# Fitting a nanobody to an ASCH domain surface

The target, an ASCH domain-containing protein, offers a site where exposed aromatic and aliphatic side chains lie among charged ones, spread over helices and loops. A binder has to cover the greasy patches while leaving each nearby charge either a partner or access to water.

Target sequence: MKCLSVKQPYADLILSGRKTIENRHWNAAYRGDLLIHASANVDAEGCKRLGIDPAKLAKGAILGKVRMVDVIKYDSLDKFRFLYTKHFAPDAYYDEGKTFGLVMTQPQRFPKPVLLKGRLGMFEVRLTRTGRIETNAKRQK

Starting nanobody: EVQLVESGGGLVQAGESLRLSCAASGSISGALAVGWYRQPPGKQREGVAAIRRDGKAYYAESVKGRFAISKANAKNTVYLQMNSLRPEDTAVYYCKVDNIYGPYWGQGTQVTVSS

This is the structural model for those sequences.
Amino acid sequence: MKCLSVKQPYADLILSGRKTIENRHWNAAYRGDLLIHASANVDAEGCKRLGIDPAKLAKGAILGKVRMVDVIKYDSLDKFRFLYTKHFAPDAYYDEGKTFGLVMTQPQRFPKPVLLKGRLGMFEVRLTRTGRIETNAKRQK
Amino acid sequence: EVQLVESGGGLVQAGESLRLSCAASGSISGALAVGWYRQPPGKQREGVAAIRRDGKAYYAESVKGRFAISKANAKNTVYLQMNSLRPEDTAVYYCKVDNIYGPYWGQGTQVTVSS
């Protein structure tokens, strides 16, 4: 199953349904189920800006899944700004001609975070025969 | 839960002004963003003006210099002053308040600008 690593607090905002767009400077053809991994790194300035306590945020773990349904290309800074409450990224993230929004629906938070090391981009995560996330690092390779 | 009620819409002639108000049922002082959006006839809803938690105001290019957004936290109210109105400003205007629990939208108020 495809997985995307996202800094906190944005991973938590995705799985609460508050954040429905994840911004990247690359396009993606993939559509379908997407595991959301909270990276080991926390955006402390983002936590401050959004009024979120970083001490309660899970890190280095898969938190749940979403359904990736679309990719939009931002054609102006104004369009990026007016989608702020869907993506929660600062204006400085916008790079003309290079900024894309991964559109996500149907957030499903797992009862427990699944500890796993994140990787860059969209990466594959192996599932067990019962459809659970394989937690043995050797079996993930 | 926040309920929002817009008022101040109506029919005006080009060049005239209107002031929209949005009364919130709860505190807006902690909101992540407050703003105004509009839906022109036959078009998708588009952003008009917003204030984020840092207090900075943002405007669509088509309204810069003509519209001014403000908020009165003590009154739980968001305002949109619309000056030098044009027929293309004709739309249903929606108030939006965003906090950590969700976006809240008003029911909308019609603004019609005749030539």

Every structure and binding outcome here is computed, and none is measured. Residues are numbered sequentially along each chain, not by an antibody scheme. A script chooses the edits, all in the nanobody, and each variant is compared with the template, the most favored design up to that point.

## Contacts across the three CDRs

Variant 1 changes Leu32 to Asn, Arg53 to Leu, Tyr58 to Asn and Gly102 to Thr. In the template, Leu32 rests on target Leu50 and Phe88, and Tyr58 on target Arg81, while Arg53 and Gly102 only graze target Arg49 and Arg18. The set is predicted to weaken binding. No reliable placement on the target emerges. Swapping two large contacting side chains for small, polar Asn may be the cost, though no edit is isolated.

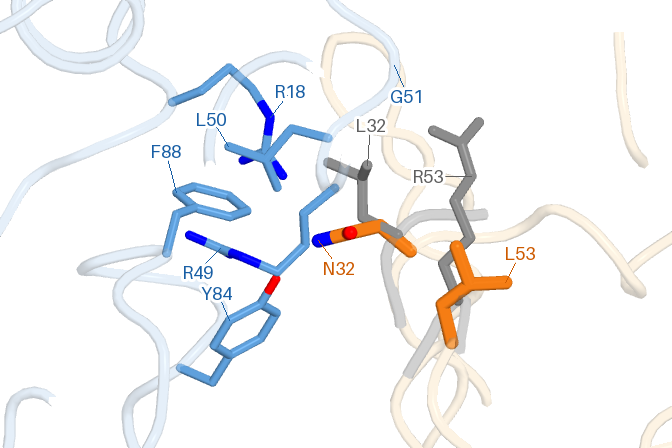
Leu32 to Asn and Arg53 to Leu near target Arg49, Leu50 and Phe88, with old side chains gray, new ones orange and target residues blue. Throughout, dashed lines are the polar contacts of just the one model drawn; the discussion ignores those that don't recur across predictions.

Variant 2 takes Val34 to Thr, Asn99 to Thr, Ile100 to Val and Tyr101 to Ser. Val34 has no lasting contact, and Tyr101 brushes target Arg18. Asn99 and Ile100 form backbone hydrogen bonds with that arginine, and Ile100 also meets target Ile52. Predicted binding is about unchanged. Thr99 keeps its bond, as suits a contact made through the backbone. Val100 loses both of its predecessor's contacts and binder Lys96 loses a hydrogen bond to target Thr85, at no evident net cost.

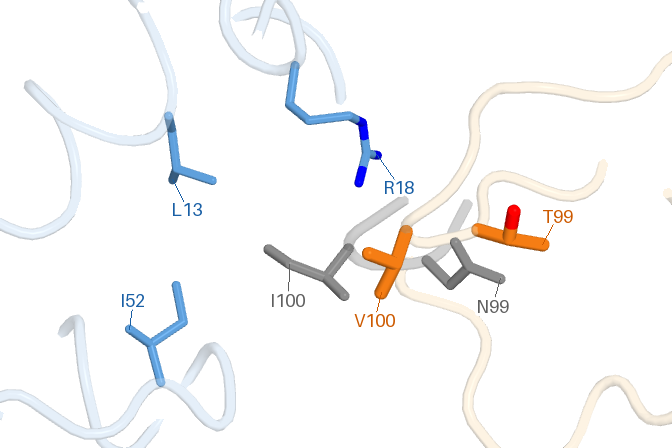
Ile100 to Val and Asn99 to Thr beside target Leu13, Arg18 and Ile52.

Variant 3 combines Arg53 to Lys, Tyr58 to Phe, Asp98 to Asn and Asn99 to Glu. Of these, Asp98 is the most engaged: it forms a salt bridge with target Arg18 and both touches and hydrogen-bonds to target Thr85. The calculation disfavors the variant. Its pose is uncertain. Asn resembles Asp in shape but lacks the charge, so losing the salt bridge is a plausible cause.

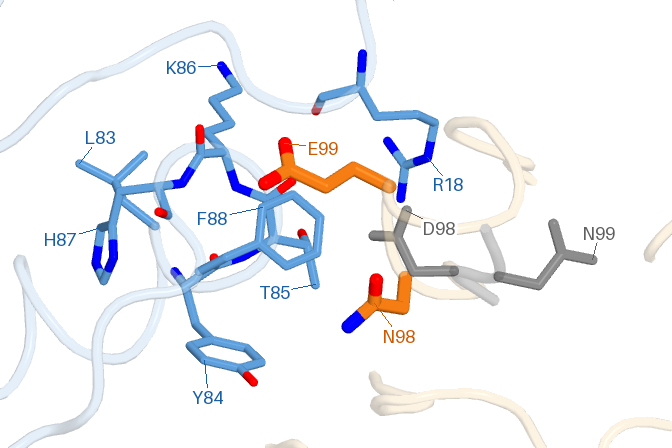
Asp98 to Asn and Asn99 to Glu, laid onto the template's pose near target Arg18 and Thr85.

Variant 4 carries Ala50 to His, Arg53 to Tyr, Ile100 to Ser and Tyr101 to Glu. Ala50 just reaches target Phe82, and of the four only Ile100 makes substantial contact. The calculation favors neither variant nor template. His50 now lies against target Phe82 and Thr85, and Tyr53 against target Arg49 and Tyr84. Ser100 keeps the backbone bond but leaves target Ile52, and binder Lys96 and Asp98 lose their hydrogen bonds to target Thr85. Gains and losses may cancel.

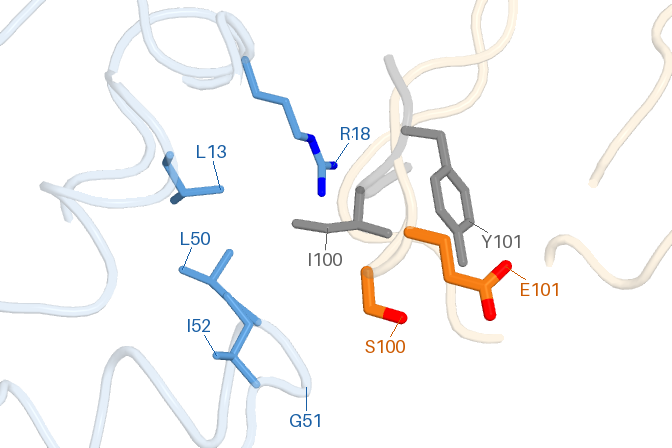
Ile100 to Ser and Tyr101 to Glu near target Leu13, Arg18 and Ile52.

In variant 5, the edits are Ala33 to Leu, Asp98 to Ser and Pro103 to Trp. Ala33 skims target Thr85 and Pro103 skims target Arg18, the two partners of Asp98. This is expected to be a weaker binder. It finds no dependable pose. Ser cannot replace the carboxylate, although the two bulkier residues could also interfere.

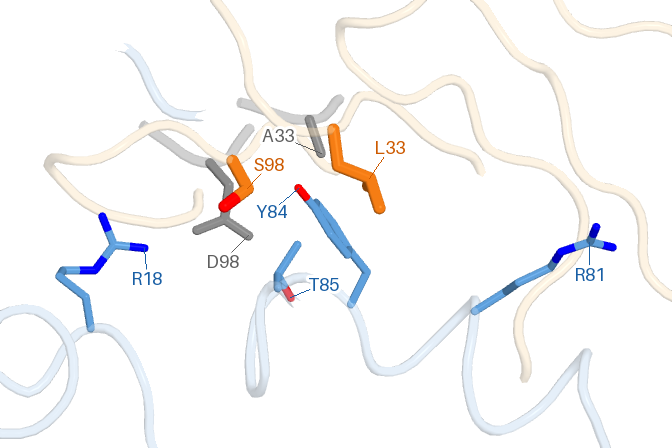
Asp98 to Ser and Ala33 to Leu with target Arg18, Tyr84 and Thr85.

Variant 6 has a single edit, Tyr58 to Phe, on the CDR2 ring that leans against target Arg81. Expected binding stays about level. Phe58 keeps that contact and adds target Phe82, suggesting that the hydroxyl is dispensable. The starting design remains the template.

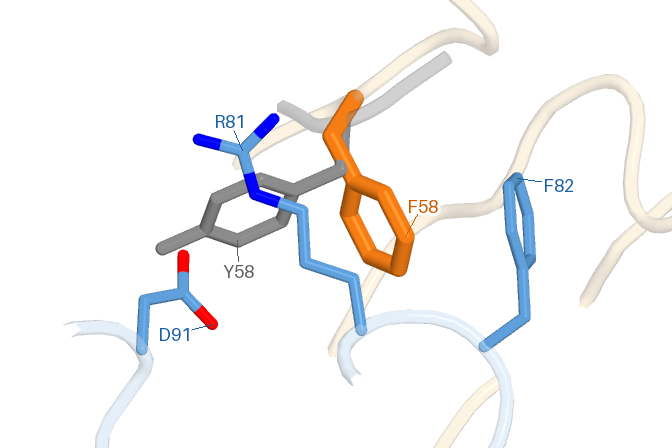
Tyr58 to Phe beside target Arg81, Phe82 and Asp91.

Variant 7 stays within CDR3: Asp98 to Glu, Asn99 to Thr, Ile100 to Val and Gly102 to Ala. All four original residues bond to or border target Arg18. Together the edits are predicted to weaken binding. The complex is poorly defined. Thr99 and Val100 are tolerated in variant 2, which points toward Glu98 or Ala102. Glu keeps the charge but may carry it too far out, and Ala may restrict a turn that Gly allows.

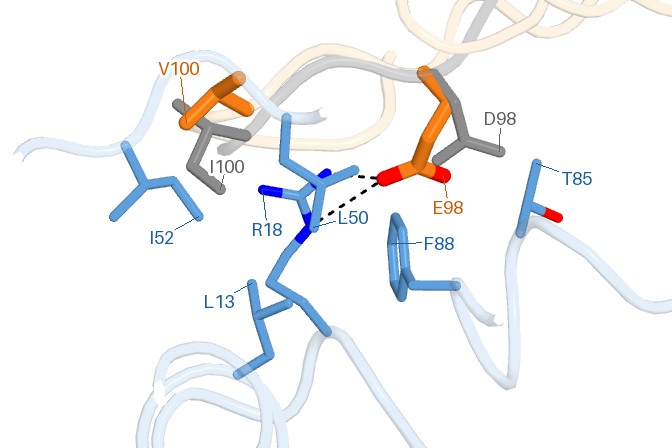
Ile100 to Val and Asp98 to Glu near target Arg18, Ile52 and Thr85.

## The target's Tyr84, Asp91 and Arg18

Variant 8 changes Ala33 to Thr, Arg52 to Val and Asp98 to Thr. Arg52, in CDR2, lies along target Tyr84 and forms a salt bridge with target Asp91, while Ala33 and Asp98 adjoin target Thr85. The result is disfavored by the calculation. No convincing arrangement forms, perhaps because the binder gives up its charged partners for both target Asp91 and Arg18.

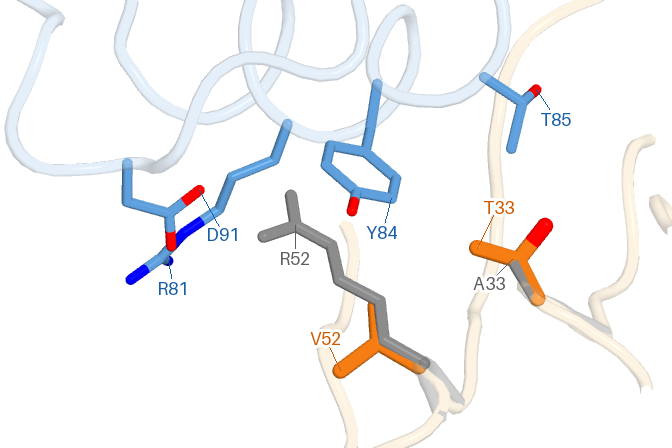
Arg52 to Val and Ala33 to Thr, laid onto the template's pose by target Tyr84, Thr85 and Asp91.

Variant 9 joins Arg52 to Leu with Asp98 to Glu, Asn99 to Thr and Gly102 to Ala, editing both the partner of target Asp91 and the stretch facing target Arg18. A weaker binder is expected. Its position is unresolved. Leu cannot pair with an acid, but the CDR3 edits also occur in variant 7, so Leu52 need not be responsible.

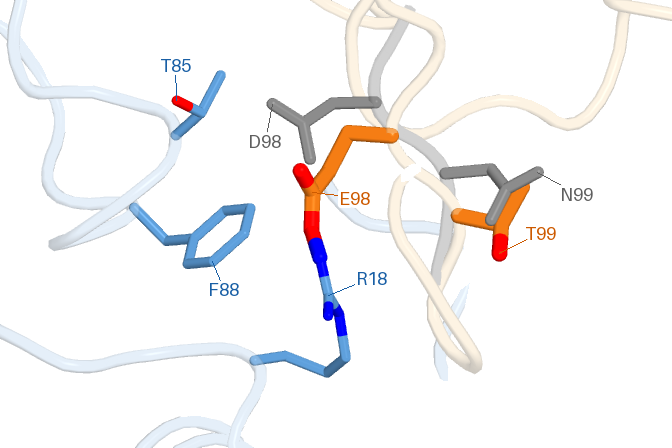
Asp98 to Glu and Asn99 to Thr with target Arg18, Thr85 and Phe88.

Variant 10 makes only Arg52 to Asp, at the residue touching target Tyr84 and Asp91. This edit is predicted to weaken binding. The model no longer settles on a pose, and here one position is accountable. Asp is probably too short to cover the tyrosine, and it would bring a negative charge toward another.

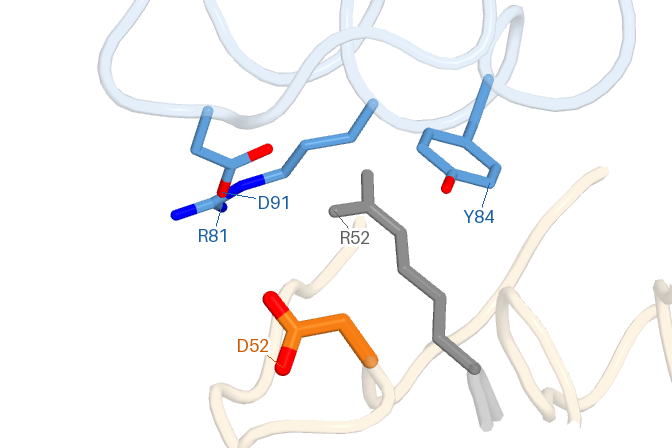
Arg52 to Asp near target Arg81, Tyr84 and Asp91.

Variant 11 is also a lone edit, Gly102 to Arg, at a CDR3 position in glancing contact with target Arg18. The calculation favors it, and it becomes the template. Arg102 makes no persistent target contact, while binder Arg52 gains a hydrogen bond to the backbone of target Arg81. The contacts do not explain the gain directly; a change in loop conformation is one possibility.

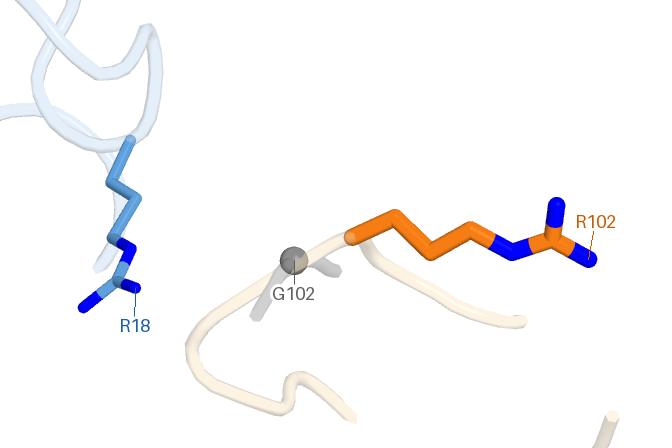
Gly102 to Arg beside target Arg18.

## CDR2 and its neighbors around target Arg81

Variant 12 tries Arg52 to Tyr on the new template, where the arginine touches target Tyr84, pairs with target Asp91 and bonds to the backbone of target Arg81. It is expected to be a much weaker binder. No trustworthy pose remains. Bulk alone apparently cannot stand in for a flexible, positively charged side chain.

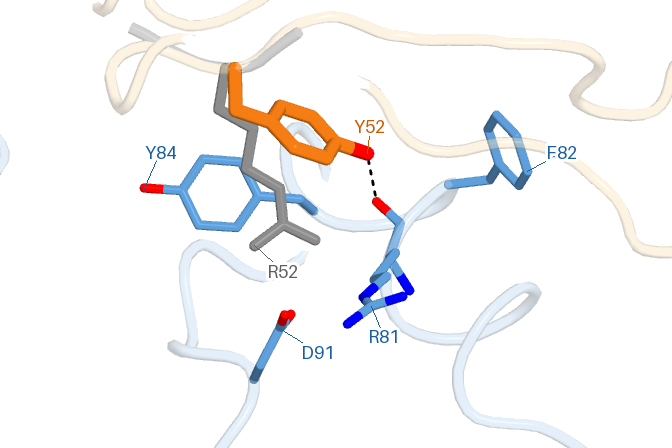
Arg52 to Tyr among target Arg81, Phe82, Tyr84 and Asp91.

Variant 13 groups Arg52 to Tyr with Tyr58 to Leu, Tyr59 to Thr and Tyr101 to Gly. In this template Tyr58 contacts target Arg81 and hydrogen-bonds to target Asp91, while Tyr59 and Tyr101 lightly touch target Asp78 and Arg18. Binding is predicted to weaken. The placement is again uncertain, and Tyr52, disfavored alone, could account for that.

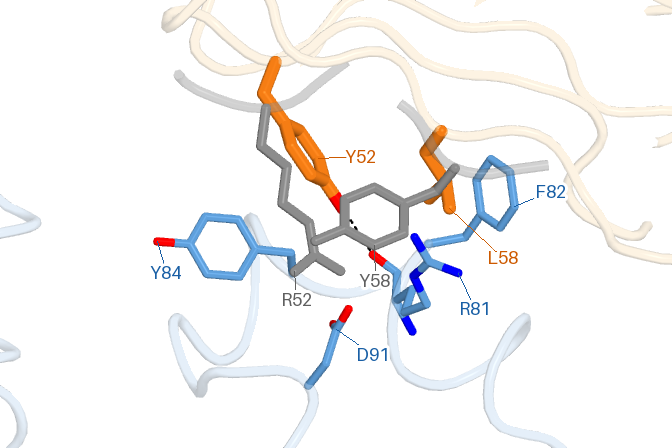
Arg52 to Tyr and Tyr58 to Leu near target Arg81, Tyr84 and Asp91.

Variant 14 makes Arg52 to Lys, Tyr58 to Phe and Ile100 to Val. The first two original residues both engage target Arg81 and Asp91, and Ile100 now rests on target Leu13. The calculation sees little difference. Lys52 stays on target Tyr84 without the salt bridge or backbone bond. Phe58 trades target Asp91 for Phe82, and Val100 lies against target Arg18. A long cationic side chain at 52 seems acceptable even without a close ion pair.

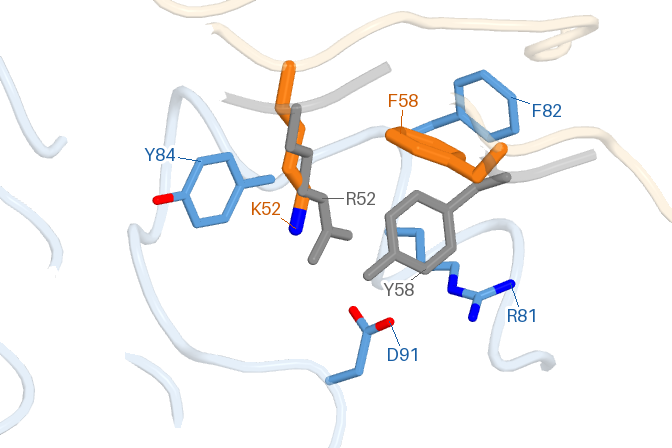
Arg52 to Lys and Tyr58 to Phe with target Arg81, Phe82, Tyr84 and Asp91.

Variant 15 brings Leu32 to Met, Tyr58 to Lys and Asp98 to Lys. The original residues touch, in turn, target Phe88, target Arg81 and Asp91, and target Thr85. The calculation strongly disfavors this set. It yields no credible complex. The new lysines would sit near target Arg81 and Arg18, making repulsion a likely contributor.

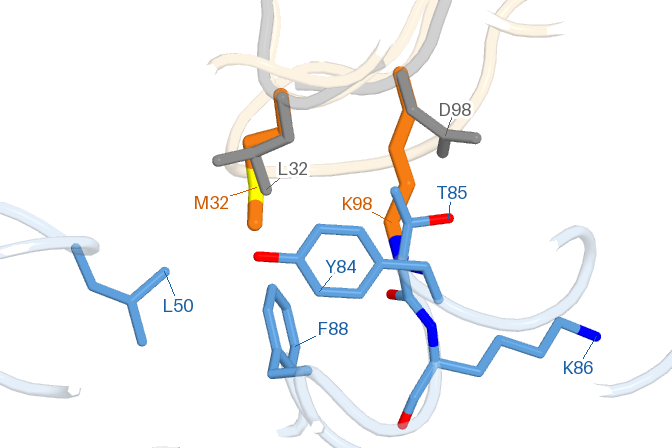
Leu32 to Met and Asp98 to Lys, laid onto the template's pose near target Leu50, Thr85 and Phe88.

Variant 16 combines Ala33 to Met, Arg52 to Lys and Tyr58 to Phe. Ala33 only skims target Thr85, while the other two engage target Arg81 and Asp91. This is expected to be a much stronger binder, and all three edits enter the template. Met33 lies across target Tyr84 and Thr85, Lys52 holds target Tyr84 and the Asp91 salt bridge, and Phe58 covers target Arg81 and Phe82. Binder Ile100 also gains target Leu50.

Methionine plausibly fills space that Ala leaves empty. However, variant 14 differs from this one at both 33 and 100, so Met33 cannot take sole credit. The earlier Leu33 and Thr33 each come with a loss of Asp98 and say little about the position.

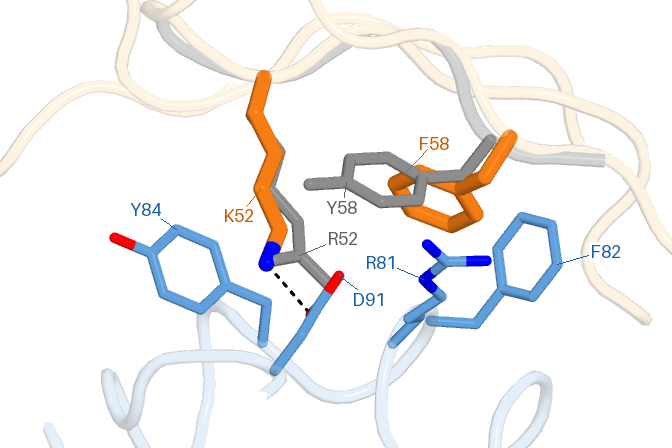
Arg52 to Lys and Tyr58 to Phe against target Arg81, Phe82, Tyr84 and Asp91.

## CDR3 and the patch around target Leu13

Variant 17 changes Lys56 to Ile, Ile100 to Val, Tyr101 to Trp and Pro103 to Glu. Lys56 has no regular partner, and Tyr101 and Pro103 brush target Arg18. Ile100 bonds to that arginine through its backbone and touches target Leu13, Leu50, Ile52 and Phe88. The edits are predicted to strengthen binding, and all are kept.

Val100 retains the backbone bond and target Leu50, while Trp101 spreads over target Leu13, Ser16 and Ile52. Glu103 forms a salt bridge with target Lys86, and Ile56 grazes target Arg81 and Asp91. Binder Arg102 gains a backbone bond to target Arg18, and binder Tyr37 loses its bond to the backbone of target Phe82. The broad indole and the new ion pair are both plausible contributors, though neither is tested alone.

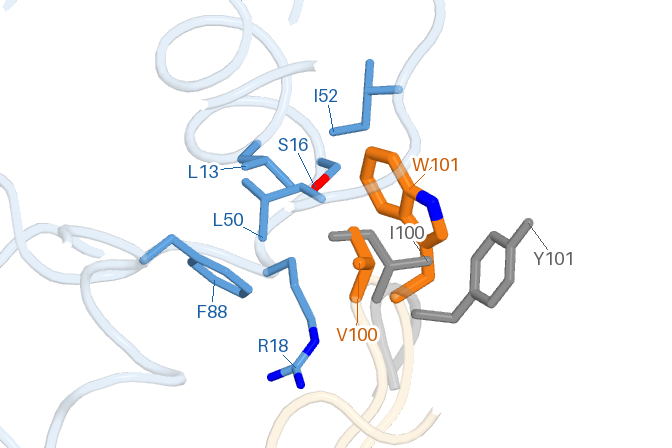
Ile100 to Val and Tyr101 to Trp with target Leu13, Ser16, Arg18, Leu50 and Ile52.

## The assembled interface

Variant 17 is the best design overall, carrying the edits of variants 11, 16 and 17. It is expected to be a much stronger binder than the starting nanobody, and its interface is modelled with confidence.

Final nanobody: EVQLVESGGGLVQAGESLRLSCAASGSISGALMVGWYRQPPGKQREGVAAIKRDGIAFYAESVKGRFAISKANAKNTVYLQMNSLRPEDTAVYYCKVDNVWREYWGQGTQVTVSS

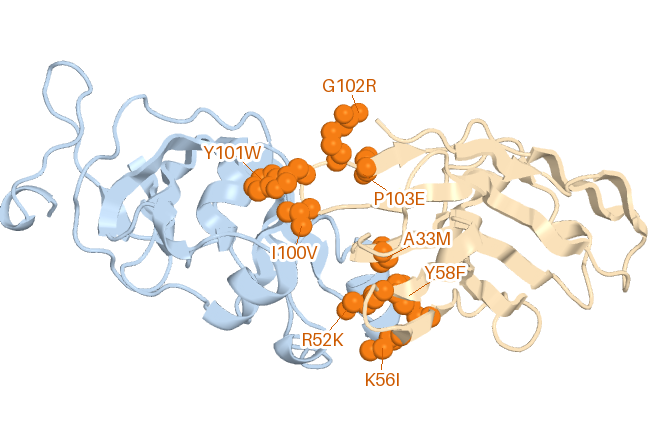
The final complex, with the target pale blue, the binder pale orange and side chains that differ from the start as orange spheres.

The predictions favor a binder with well-placed charges. Position 52 suits Lys or Arg, long enough to lie along target Tyr84 and approach Asp91. Position 98 appears to need Asp, facing target Arg18 and Thr85: every variant replacing it is disfavored, although each carries other edits. Glu103 supplies a partner for target Lys86. The backbone at 99, 100 and 102 also holds target Arg18, and the side chains at 99 and 100 can vary.

Around these, the favored design places nonpolar surface: Leu32 on target Leu50 and Phe88, Met33 on target Tyr84 and Thr85, an aromatic ring at 58 on target Arg81 and Phe82, and Trp101 on target Leu13 and Ile52. Arg is preferred to Gly at 102, for reasons that remain unclear. The predictions argue against an acid or an aromatic ring at 52 and, less directly, against any replacement of Asp98 or new positive charges facing the target's arginines.